# Design review: an antibody Fv against a DUF3244 domain protein

The target, a DUF3244 domain-containing protein from Chitinophagaceae: MIPQAMLKITEKVKDDILEIVFSDKQLVTKSYSILCEKGSEIMKGKIAGFTQRTCLYIGELKKGKYQFQMDEHTTTTFEII

The starting Fv: VH: QVQLVQSGAEVKKPGSSVKVSCKASGGKFRYYTISWVRQAPGQGLEWMGWINIYFDKTNYAQKFQGRVIITADESSNTAYMELNSLKSEDTAVYYCAKHIMTEVFSEEGNWILGMDIWGQGTMVTVSS VL: DIVLTQTPLSLPVSLGDQASISCRSSQSLLADDGDTYLHWYLQKPGQSPKLLIYKASNRYSGVPDRFSGSGSGTDFTLKISRVEAEDLGVYFCSQGVKGPRITFGAGTKLELK

Predicted complex (target, then binder):
Amino acid sequence: MIPQAMLKITEKVKDDILEIVFSDKQLVTKSYSILCEKGSEIMKGKIAGFTQRTCLYIGELKKGKYQFQMDEHTTTTFEII
Amino acid sequence: QVQLVQSGAEVKKPGSSVKVSCKASGGKFRYYTISWVRQAPGQGLEWMGWINIYFDKTNYAQKFQGRVIITADESSNTAYMELNSLKSEDTAVYYCAKHIMTEVFSEEGNWILGMDIWGQGTMVTVSS
Amino acid sequence: DIVLTQTPLSLPVSLGDQASISCRSSQSLLADDGDTYLHWYLQKPGQSPKLLIYKASNRYSGVPDRFSGSGSGTDFTLKISRVEAEDLGVYFCSQGVKGPRITFGAGTKLELK
């Protein structure tokens, strides 16, 4: 049931912010990566435990399609338009 | 360059309220976290609370819970701090300050970085 | 709340001296991300505080390299390698690790002998 962290992200980003929302408040700090369309890791960091809604500033990324990956168990596609 | 400019000095009577403004310029106000910090004459710094503007979420120091209201208005790029039921011990200089922006931020305000831009301060004097 | 204890409360110096200011935390300031959320400010007379050091050891933009921060866990130090007249004032440490609440140390006044 681990992939069932049930996160939702902003699917089409028009501003500088990727918003990440979990269905339940997470209890531990988790690592994330953003991969470009070619699969290369271009951004990484951590999301603090005891959070439900977290924002990532991604304003320096170019328009295009990306993957958001968390702890290698959850991968979600988003697009910067 | 980011600047924070505060409203002018105020003289108040005990039992009244004060609302201090903090106008931001030169940056992206929507993404700021703004703290309010006060300093009584000859004393140290006392954190009162912060607002994360994007989330419209506030957190207050326990001492001020129930007496302080921190708000922001994105249309005017202005944050506000209102302190109610004033007492003589509330006489202080009140500062607003912007925290260093992090790439990751949340409603809970975990891992708050330092305050890199400060307003000039607003003297509030409470006397009978 | 996390208590920060600064020592000394007053530090008399001559210009050109090395100065060292201590900040001790009641709890570890190491966050789960591996960073330490301890910050240093200088308040000169009649001025707003100014950020010197963030995350224990990172100099803020424009801060001279004679300022350095060090320490981990609960014990932190700010050093000034050669004190100049513009360095006089009150130094505060502050923390923002875990939870929403920020606290300050009581301050250390750096003043001429």
């Amino acid at each position: 049931m681990i992939p069932q962290a049930m996160l939702k992200i902003t699917e089409k980003v028009k501003d500088d912010i990727l918003e990440i929302v979990f269905s339940d408040k997470q209890l531990v700090t988790k690592s994330y990566s953003i991969l470009c369309e070619k699969g290369s890791e271009i951004m990484k960091g951590k999301i603090a435990g005891f959070t439900q809604r977290t924002c990532l500033y991604i304003g320096e990324l170019k328009k295009g399609k990306y993957q958001f990956q968390m702890d290698e168990h959850t991968t979600t596609t988003f697009e910067i338009i | 360059q980011v600047q924070l400019v505060q409203s002018g000095a105020e003289v108040k009577k005990p039992g009244s309220s004060v609302k201090v403004s903090c106008k931001a310029s030169g940056g992206k106000f929507r993404y700021y976290t703004i703290s309010w910090v006060r300093q009584a004459p000859g004393q140290g710094l006392e954190w009162m609370g912060w607002i994360n503007i994007y989330f419209d979420k506030t957190n207050y120091a326990q001492k001020f819970q129930g007496r302080v209201i921190i708000t922001a208005d994105e249309s005017s790029n202005t944050a506000y701090m209102e302190l109610n039921s004033l007492k003589s011990e509330d006489t202080a200089v009140y500062y607003c300050a912007k925290h260093i922006m992090t790439e990751v931020f949340s409603e809970e305000g975990n891992w708050i970085l330092g305050m890199d831009i400060w307003g000039q301060g607003t003297m509030v004097t409470v006397s009978s | 709340d996390i208590v920060l204890t600064q020592t000394p409360l007053s530090l008399p110096v001559s210009l050109g001296d090395q100065a060292s200011i201590s900040c001790r935390s009641s709890q570890s300031l190491l966050a789960d991300d591996g960073d330490t959320y301890l910050h240093w400010y200088l308040q000169k007379p009649g001025q707003s505080p100014k950020l010197l050091i963030y995350k224990a050891s990172n100099r803020y933009s424009g801060v001279p390299d004679r300022f350095s921060g060090s320490g981990s866990g609960t014990d932190f130090t700010l050093k000034i390698s050669r004190v100049e007249a513009e360095d006089l004032g009150v130094y505060f440490c502050s923390q923002g690790v875990k939870g929403p609440r920020i606290t300050f140390g009581a301050g250390t006044k750096l003043e001429l002998k």

At the start, CDR-H3 lay along the target strand running from Arg53 to Tyr57 and reached Ala48 and Thr51 in the preceding loop. CDR-H2 met Ile17, Arg53 and Cys55, CDR-H1 formed salt bridges with Asp15 and Asp16, and the light chain touched Thr29.

Binder residues carry H: or L: for the heavy or light chain, while target residues have no prefix. Numbering is sequential along each chain. All structures and shifts in binding described here were predicted, not measured.

## 1. H:S106D

H:S106D, in CDR-H3, was predicted to be advantageous, and this mutant became the working design. Serine had rested against Thr51, whereas aspartate reached Thr54 as well. Next door, H:Glu107 exchanged its salt bridge with Arg53 for packing and hydrogen bonds to that residue's backbone. The benefit may have come from a closer fit between loop and strand.

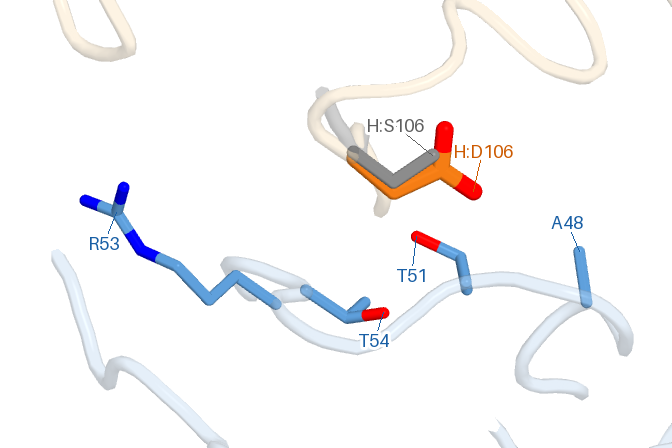
H:S106D near Ala48, Thr51, Arg53 and Thr54, with the old side chain gray, the new one orange and target residues blue. Here and below, any dashes link polar atoms that lie close in one sampled model; some don't hold up in repeat predictions, and the text doesn't count them.

## 2. H:F55Y

The CDR-H2 mutant H:F55Y ranked far lower than the working design and was dropped. Phenylalanine had lain against Arg53 and Cys55, but tyrosine kept only Cys55. Hydrogen bonds from H:Tyr54 to Glu19 and from H:Glu107 to the Arg53 backbone disappeared, although L:Asp33 gained one with Lys46. The added hydroxyl probably fitted poorly and disturbed its neighbours.

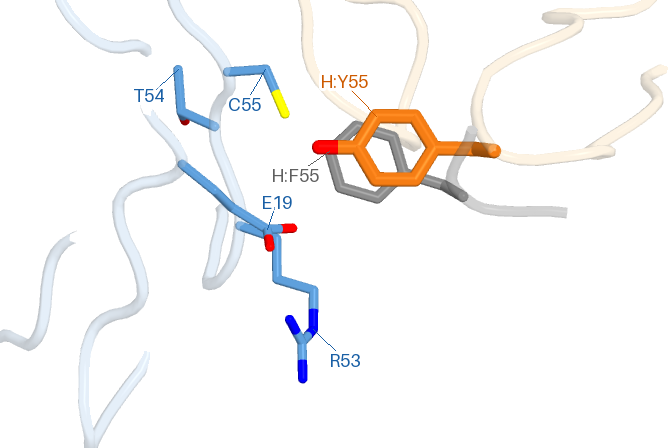
H:F55Y beside target Glu19, Arg53, Thr54 and Cys55.

## 3. H:Y31N

In CDR-H1, H:Y31N was predicted to be tolerated, with no gain, and was not kept. The tyrosine ring had packed against Ile17, while the smaller asparagine only grazed Ile17 and Tyr57. That ring contact apparently contributed little.

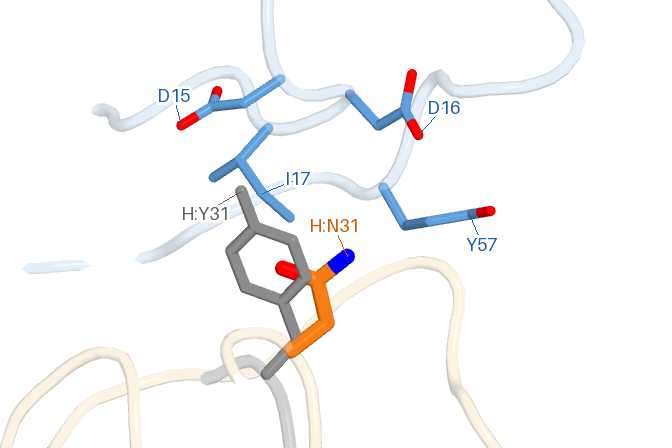
H:Y31N with target Asp15, Asp16, Ile17 and Tyr57.

## 4. H:N110L

H:N110L came out level in the prediction, so asparagine stayed at this CDR-H3 position. Leucine extended the contact with Ala48 to Phe50 and Thr51, and L:Asp33 gained a backbone hydrogen bond with Lys46. However, H:Glu107 lost a hydrogen bond to the Arg53 backbone. The extra hydrophobic contact may have been offset, or simply worth little.

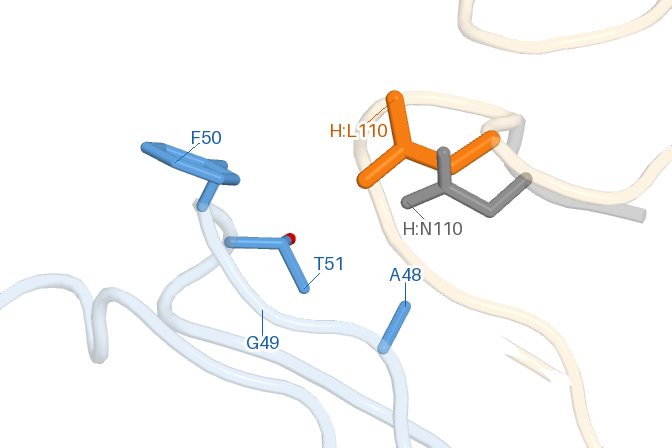
H:N110L beside the target loop from Ala48 to Thr51.

## 5. H:F105W and H:E108D

Together, H:F105W and H:E108D ranked higher, and both CDR-H3 changes entered the working design. Tryptophan preserved phenylalanine's packing with Ile17 and Cys55 and its backbone pairing with Cys55, and the larger ring also reached Tyr57. H:Asp108 stayed against Thr51, adding a hydrogen bond to it and a salt bridge with Lys25. Elsewhere, H:Tyr31 bonded to the Asp15 backbone and H:Glu103 left Met43. Broader aromatic cover and a better-placed carboxylate were both plausible causes, which this mutant could not separate.

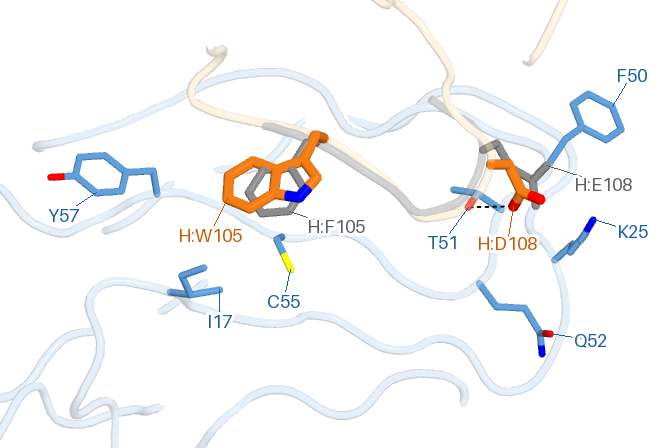
H:F105W and H:E108D among target residues including Ile17, Lys25, Thr51, Cys55 and Tyr57.

## 6. H:E103K

Reversing a CDR-H3 charge with H:E103K left the ranking about the same, and glutamate was retained. Both residues paired with Tyr57 through the backbone, and lysine added a salt bridge to Glu60. That bridge brought no evident benefit, perhaps because pairing charges costs them favourable contact with water.

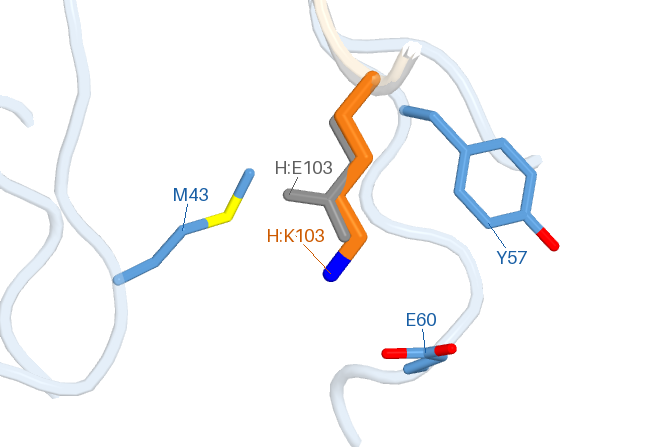
H:E103K with target Met43, Tyr57 and Glu60.

## 7. H:M101Y and H:D106Q

The CDR-H3 pair H:M101Y and H:D106Q was predicted to be severely damaging and was set aside. H:Met101 had no persistent contact in the working design, whereas tyrosine leaned on Tyr57. H:Gln106 still touched Thr51 and Thr54 and now hydrogen-bonded to both, but H:Asp108 lost its packing and hydrogen bond with Thr51. The longer glutamine may have displaced that neighbour, though the tyrosine could also have been responsible.

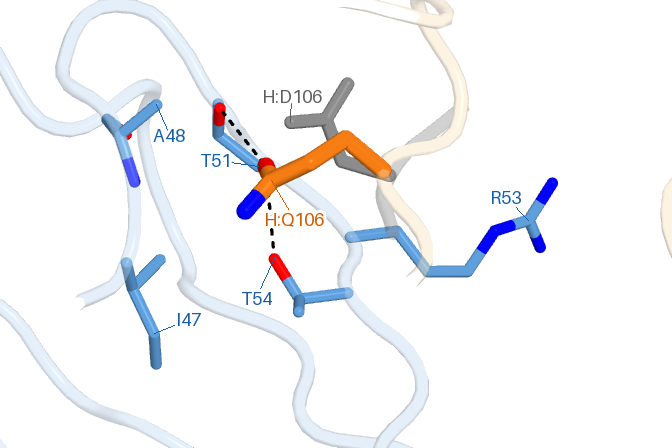
H:D106Q amid target Ile47, Ala48, Thr51, Arg53 and Thr54.

## 8. H:R30H

With H:R30H in CDR-H1, the prediction hardly moved, and the working design stood. Arginine's salt bridge to Asp15 vanished, and histidine found no lasting partner. Meanwhile L:Asp32 settled against Thr29 and L:Asp33 against Lys46. Either the bridge mattered little or these light-chain contacts made up for it.

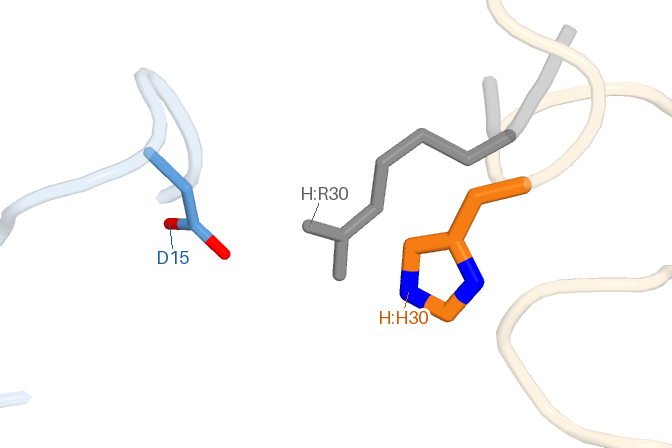
H:R30H opposite target Asp15.

## 9. H:Y54Q and H:N110K

Combining H:Y54Q with H:N110K put the mutant far behind in the prediction, and neither change was kept. In CDR-H2, H:Tyr54 had covered Ile17, Glu19 and Cys55 and hydrogen-bonded to Glu19. Glutamine merely brushed Ile17 and Cys55. H:Lys110 added Phe50 to the Ala48 contact, while H:Glu107 lost a bond to the Arg53 backbone. Losing the tyrosine seemed the likelier cause, since H:110 had accepted leucine, but lysine was never tested alone.

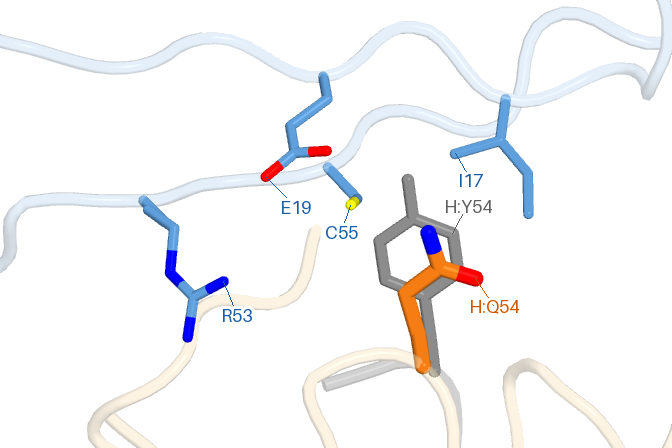
H:Y54Q facing target Ile17, Glu19, Arg53 and Cys55.

## 10. H:Y54H and H:D106N

The mutant carrying H:Y54H and H:D106N ranked far lower and was discarded. Histidine made only glancing contact with Glu19 and Cys55, without tyrosine's hydrogen bond or its packing against Ile17. H:Asn106 stayed on Thr51 and traded packing with Thr54 for a hydrogen bond. H:Asp108 came away from Thr51, and H:Glu107 lost a bond to the Arg53 backbone. The smaller ring, the missing charge or both could have explained the fall.

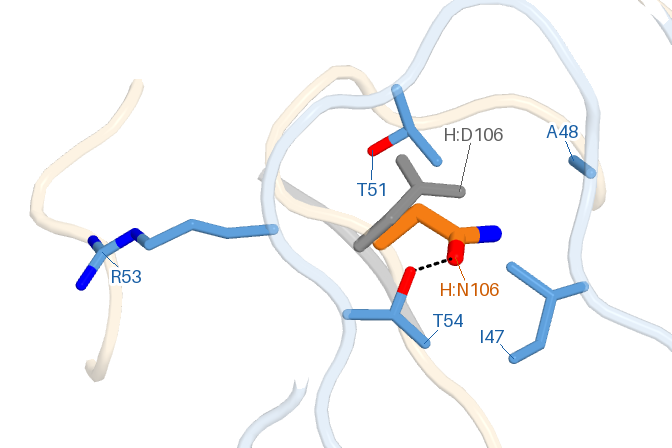
H:D106N with target Ile47, Ala48, Thr51, Arg53 and Thr54.

## 11. H:Y31A and H:E107Y

H:Y31A with H:E107Y came out ahead in the prediction, and both were carried forward. Alanine gave up tyrosine's bond to the Asp15 backbone and its contact with Tyr57, and scarcely reached Ile17. H:Tyr107 kept the packing and backbone pairing with Arg53, though not glutamate's additional hydrogen bond. H:Lys28 gained contact with Tyr57, and H:Phe55 left Thr54. Aromatic rings often lie favourably against arginine, but the contacts did not clearly explain the gain or assign it to either change.

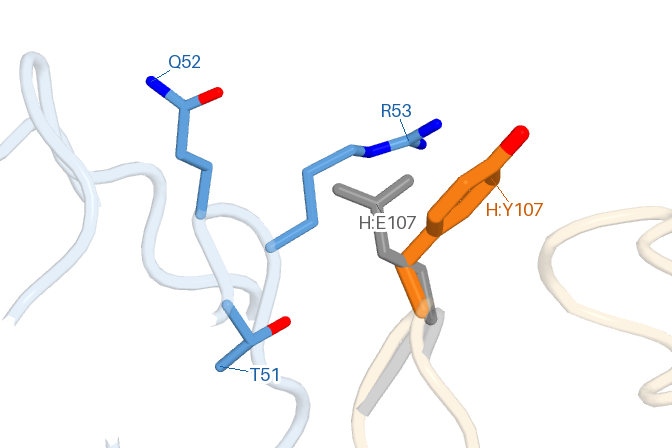
H:E107Y alongside target Thr51, Gln52 and Arg53.

## 12. H:W105Y

H:W105Y was predicted to be damaging, so tryptophan remained. Tyrosine held the packing and backbone pairing with Cys55 but lost Ile17 and Tyr57, while H:Ala31 gained contact with Tyr57. This single change suggested that the broad indole ring was valuable for spanning the hydrophobic patch.

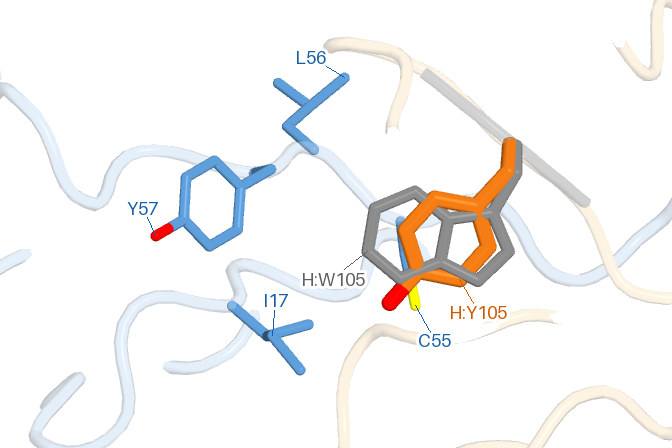
H:W105Y against target Ile17, Cys55, Leu56 and Tyr57.

## 13. H:Y107F

Removing a hydroxyl through H:Y107F was predicted to be neutral, and the change was not adopted. Phenylalanine reproduced tyrosine's packing and backbone pairing with Arg53, so the hydroxyl appeared dispensable.

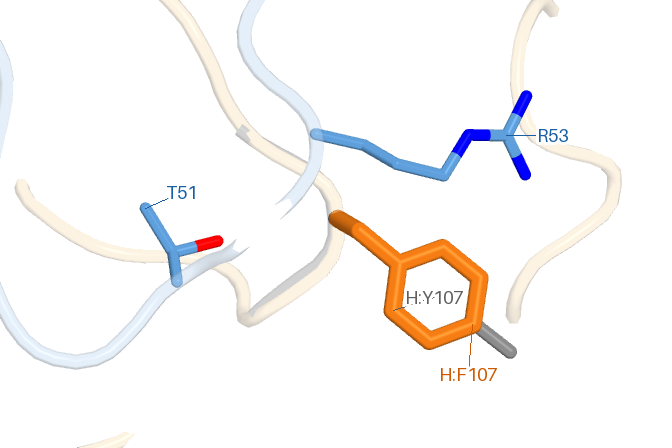
H:Y107F next to target Thr51 and Arg53.

## 14. H:R30H and H:M101L

H:R30H and H:M101L together ranked alongside the working design, which stayed as it was. In place of arginine's salt bridge, histidine this time bonded to the Asp15 backbone and rested against Asp15 and Ile17. Leucine touched Tyr57, as methionine did in this background. Both positions seemed to allow some latitude.

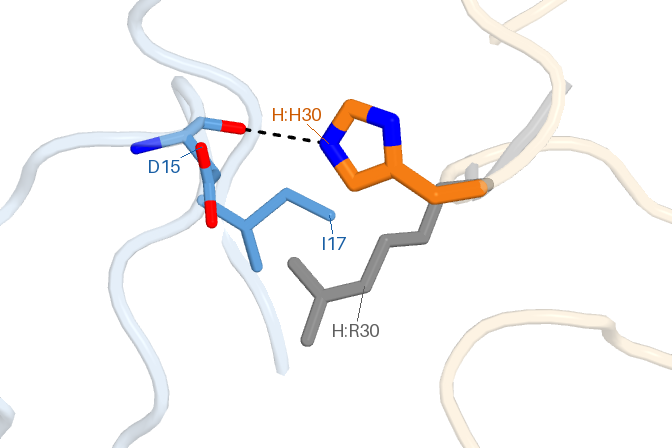
H:R30H near target Asp15 and Ile17.

## 15. H:K28L and H:E103M

The changes H:K28L and H:E103M were predicted to be tolerated without advantage, and neither was retained. In CDR-H1, leucine added Ile17 to lysine's contact with Tyr57. H:Met103 packed against Tyr57 where glutamate had touched Met43, and the backbone bond to Tyr57 survived. As with lysine earlier, the main chain at H:103 appeared to matter more than its side chain.

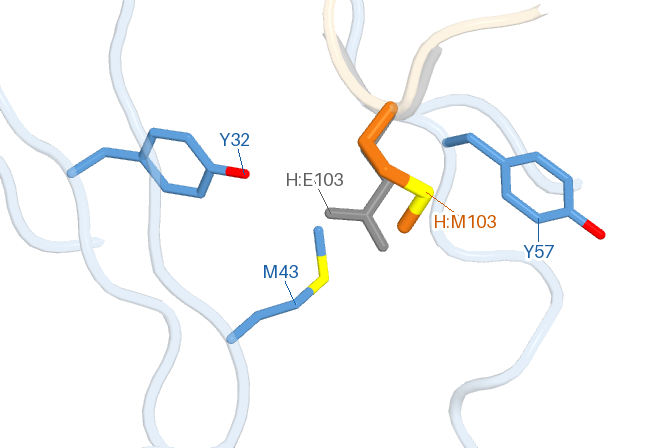
H:E103M with target Tyr32, Met43 and Tyr57.

## The final design

Mutant 11 was the best overall, carrying H:Y31A, H:F105W, H:S106D, H:E107Y and H:E108D. It ranked far higher than the start, and its interface was predicted with confidence.

Its sequence: VH: QVQLVQSGAEVKKPGSSVKVSCKASGGKFRAYTISWVRQAPGQGLEWMGWINIYFDKTNYAQKFQGRVIITADESSNTAYMELNSLKSEDTAVYYCAKHIMTEVWDYDGNWILGMDIWGQGTMVTVSS VL: DIVLTQTPLSLPVSLGDQASISCRSSQSLLADDGDTYLHWYLQKPGQSPKLLIYKASNRYSGVPDRFSGSGSGTDFTLKISRVEAEDLGVYFCSQGVKGPRITFGAGTKLELK

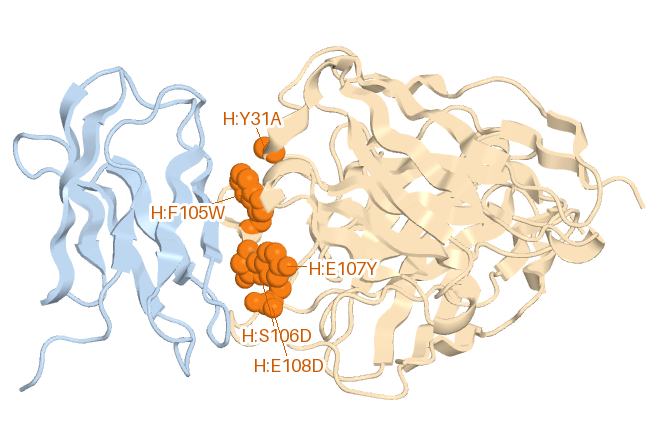
The final complex, with the target pale blue, the binder pale orange and side chains that differ from the start as orange spheres.

## What this target wants from a binder

The predictions favoured a heavy-chain interface in which the backbones of H:103, H:105 and H:107 paired with Tyr57, Cys55 and Arg53. Aromatic side chains surrounded that pairing. Tryptophan at H:105 spanned Ile17, Cys55 and Tyr57, tyrosine at H:54 bonded to Glu19, phenylalanine at H:55 met Arg53 and Cys55, and either tyrosine or phenylalanine at H:107 lay on Arg53. Near Thr51, short acidic side chains were favoured at H:106 and H:108, although only the former was tested alone. H:Val104, against Tyr32 and Leu56, and H:Trp111, against Thr29 and Lys46 to Ala48, were never varied.

The predictions argued against tyrosine at H:55 or H:105. On the less direct evidence of paired changes, they also disfavoured glutamine or histidine at H:54 and amides at H:106. Positions H:28, H:30, H:31 and H:103 looked permissive, and H:101 and H:110 accepted leucine. Extra contacts at these positions did not by themselves improve predicted binding.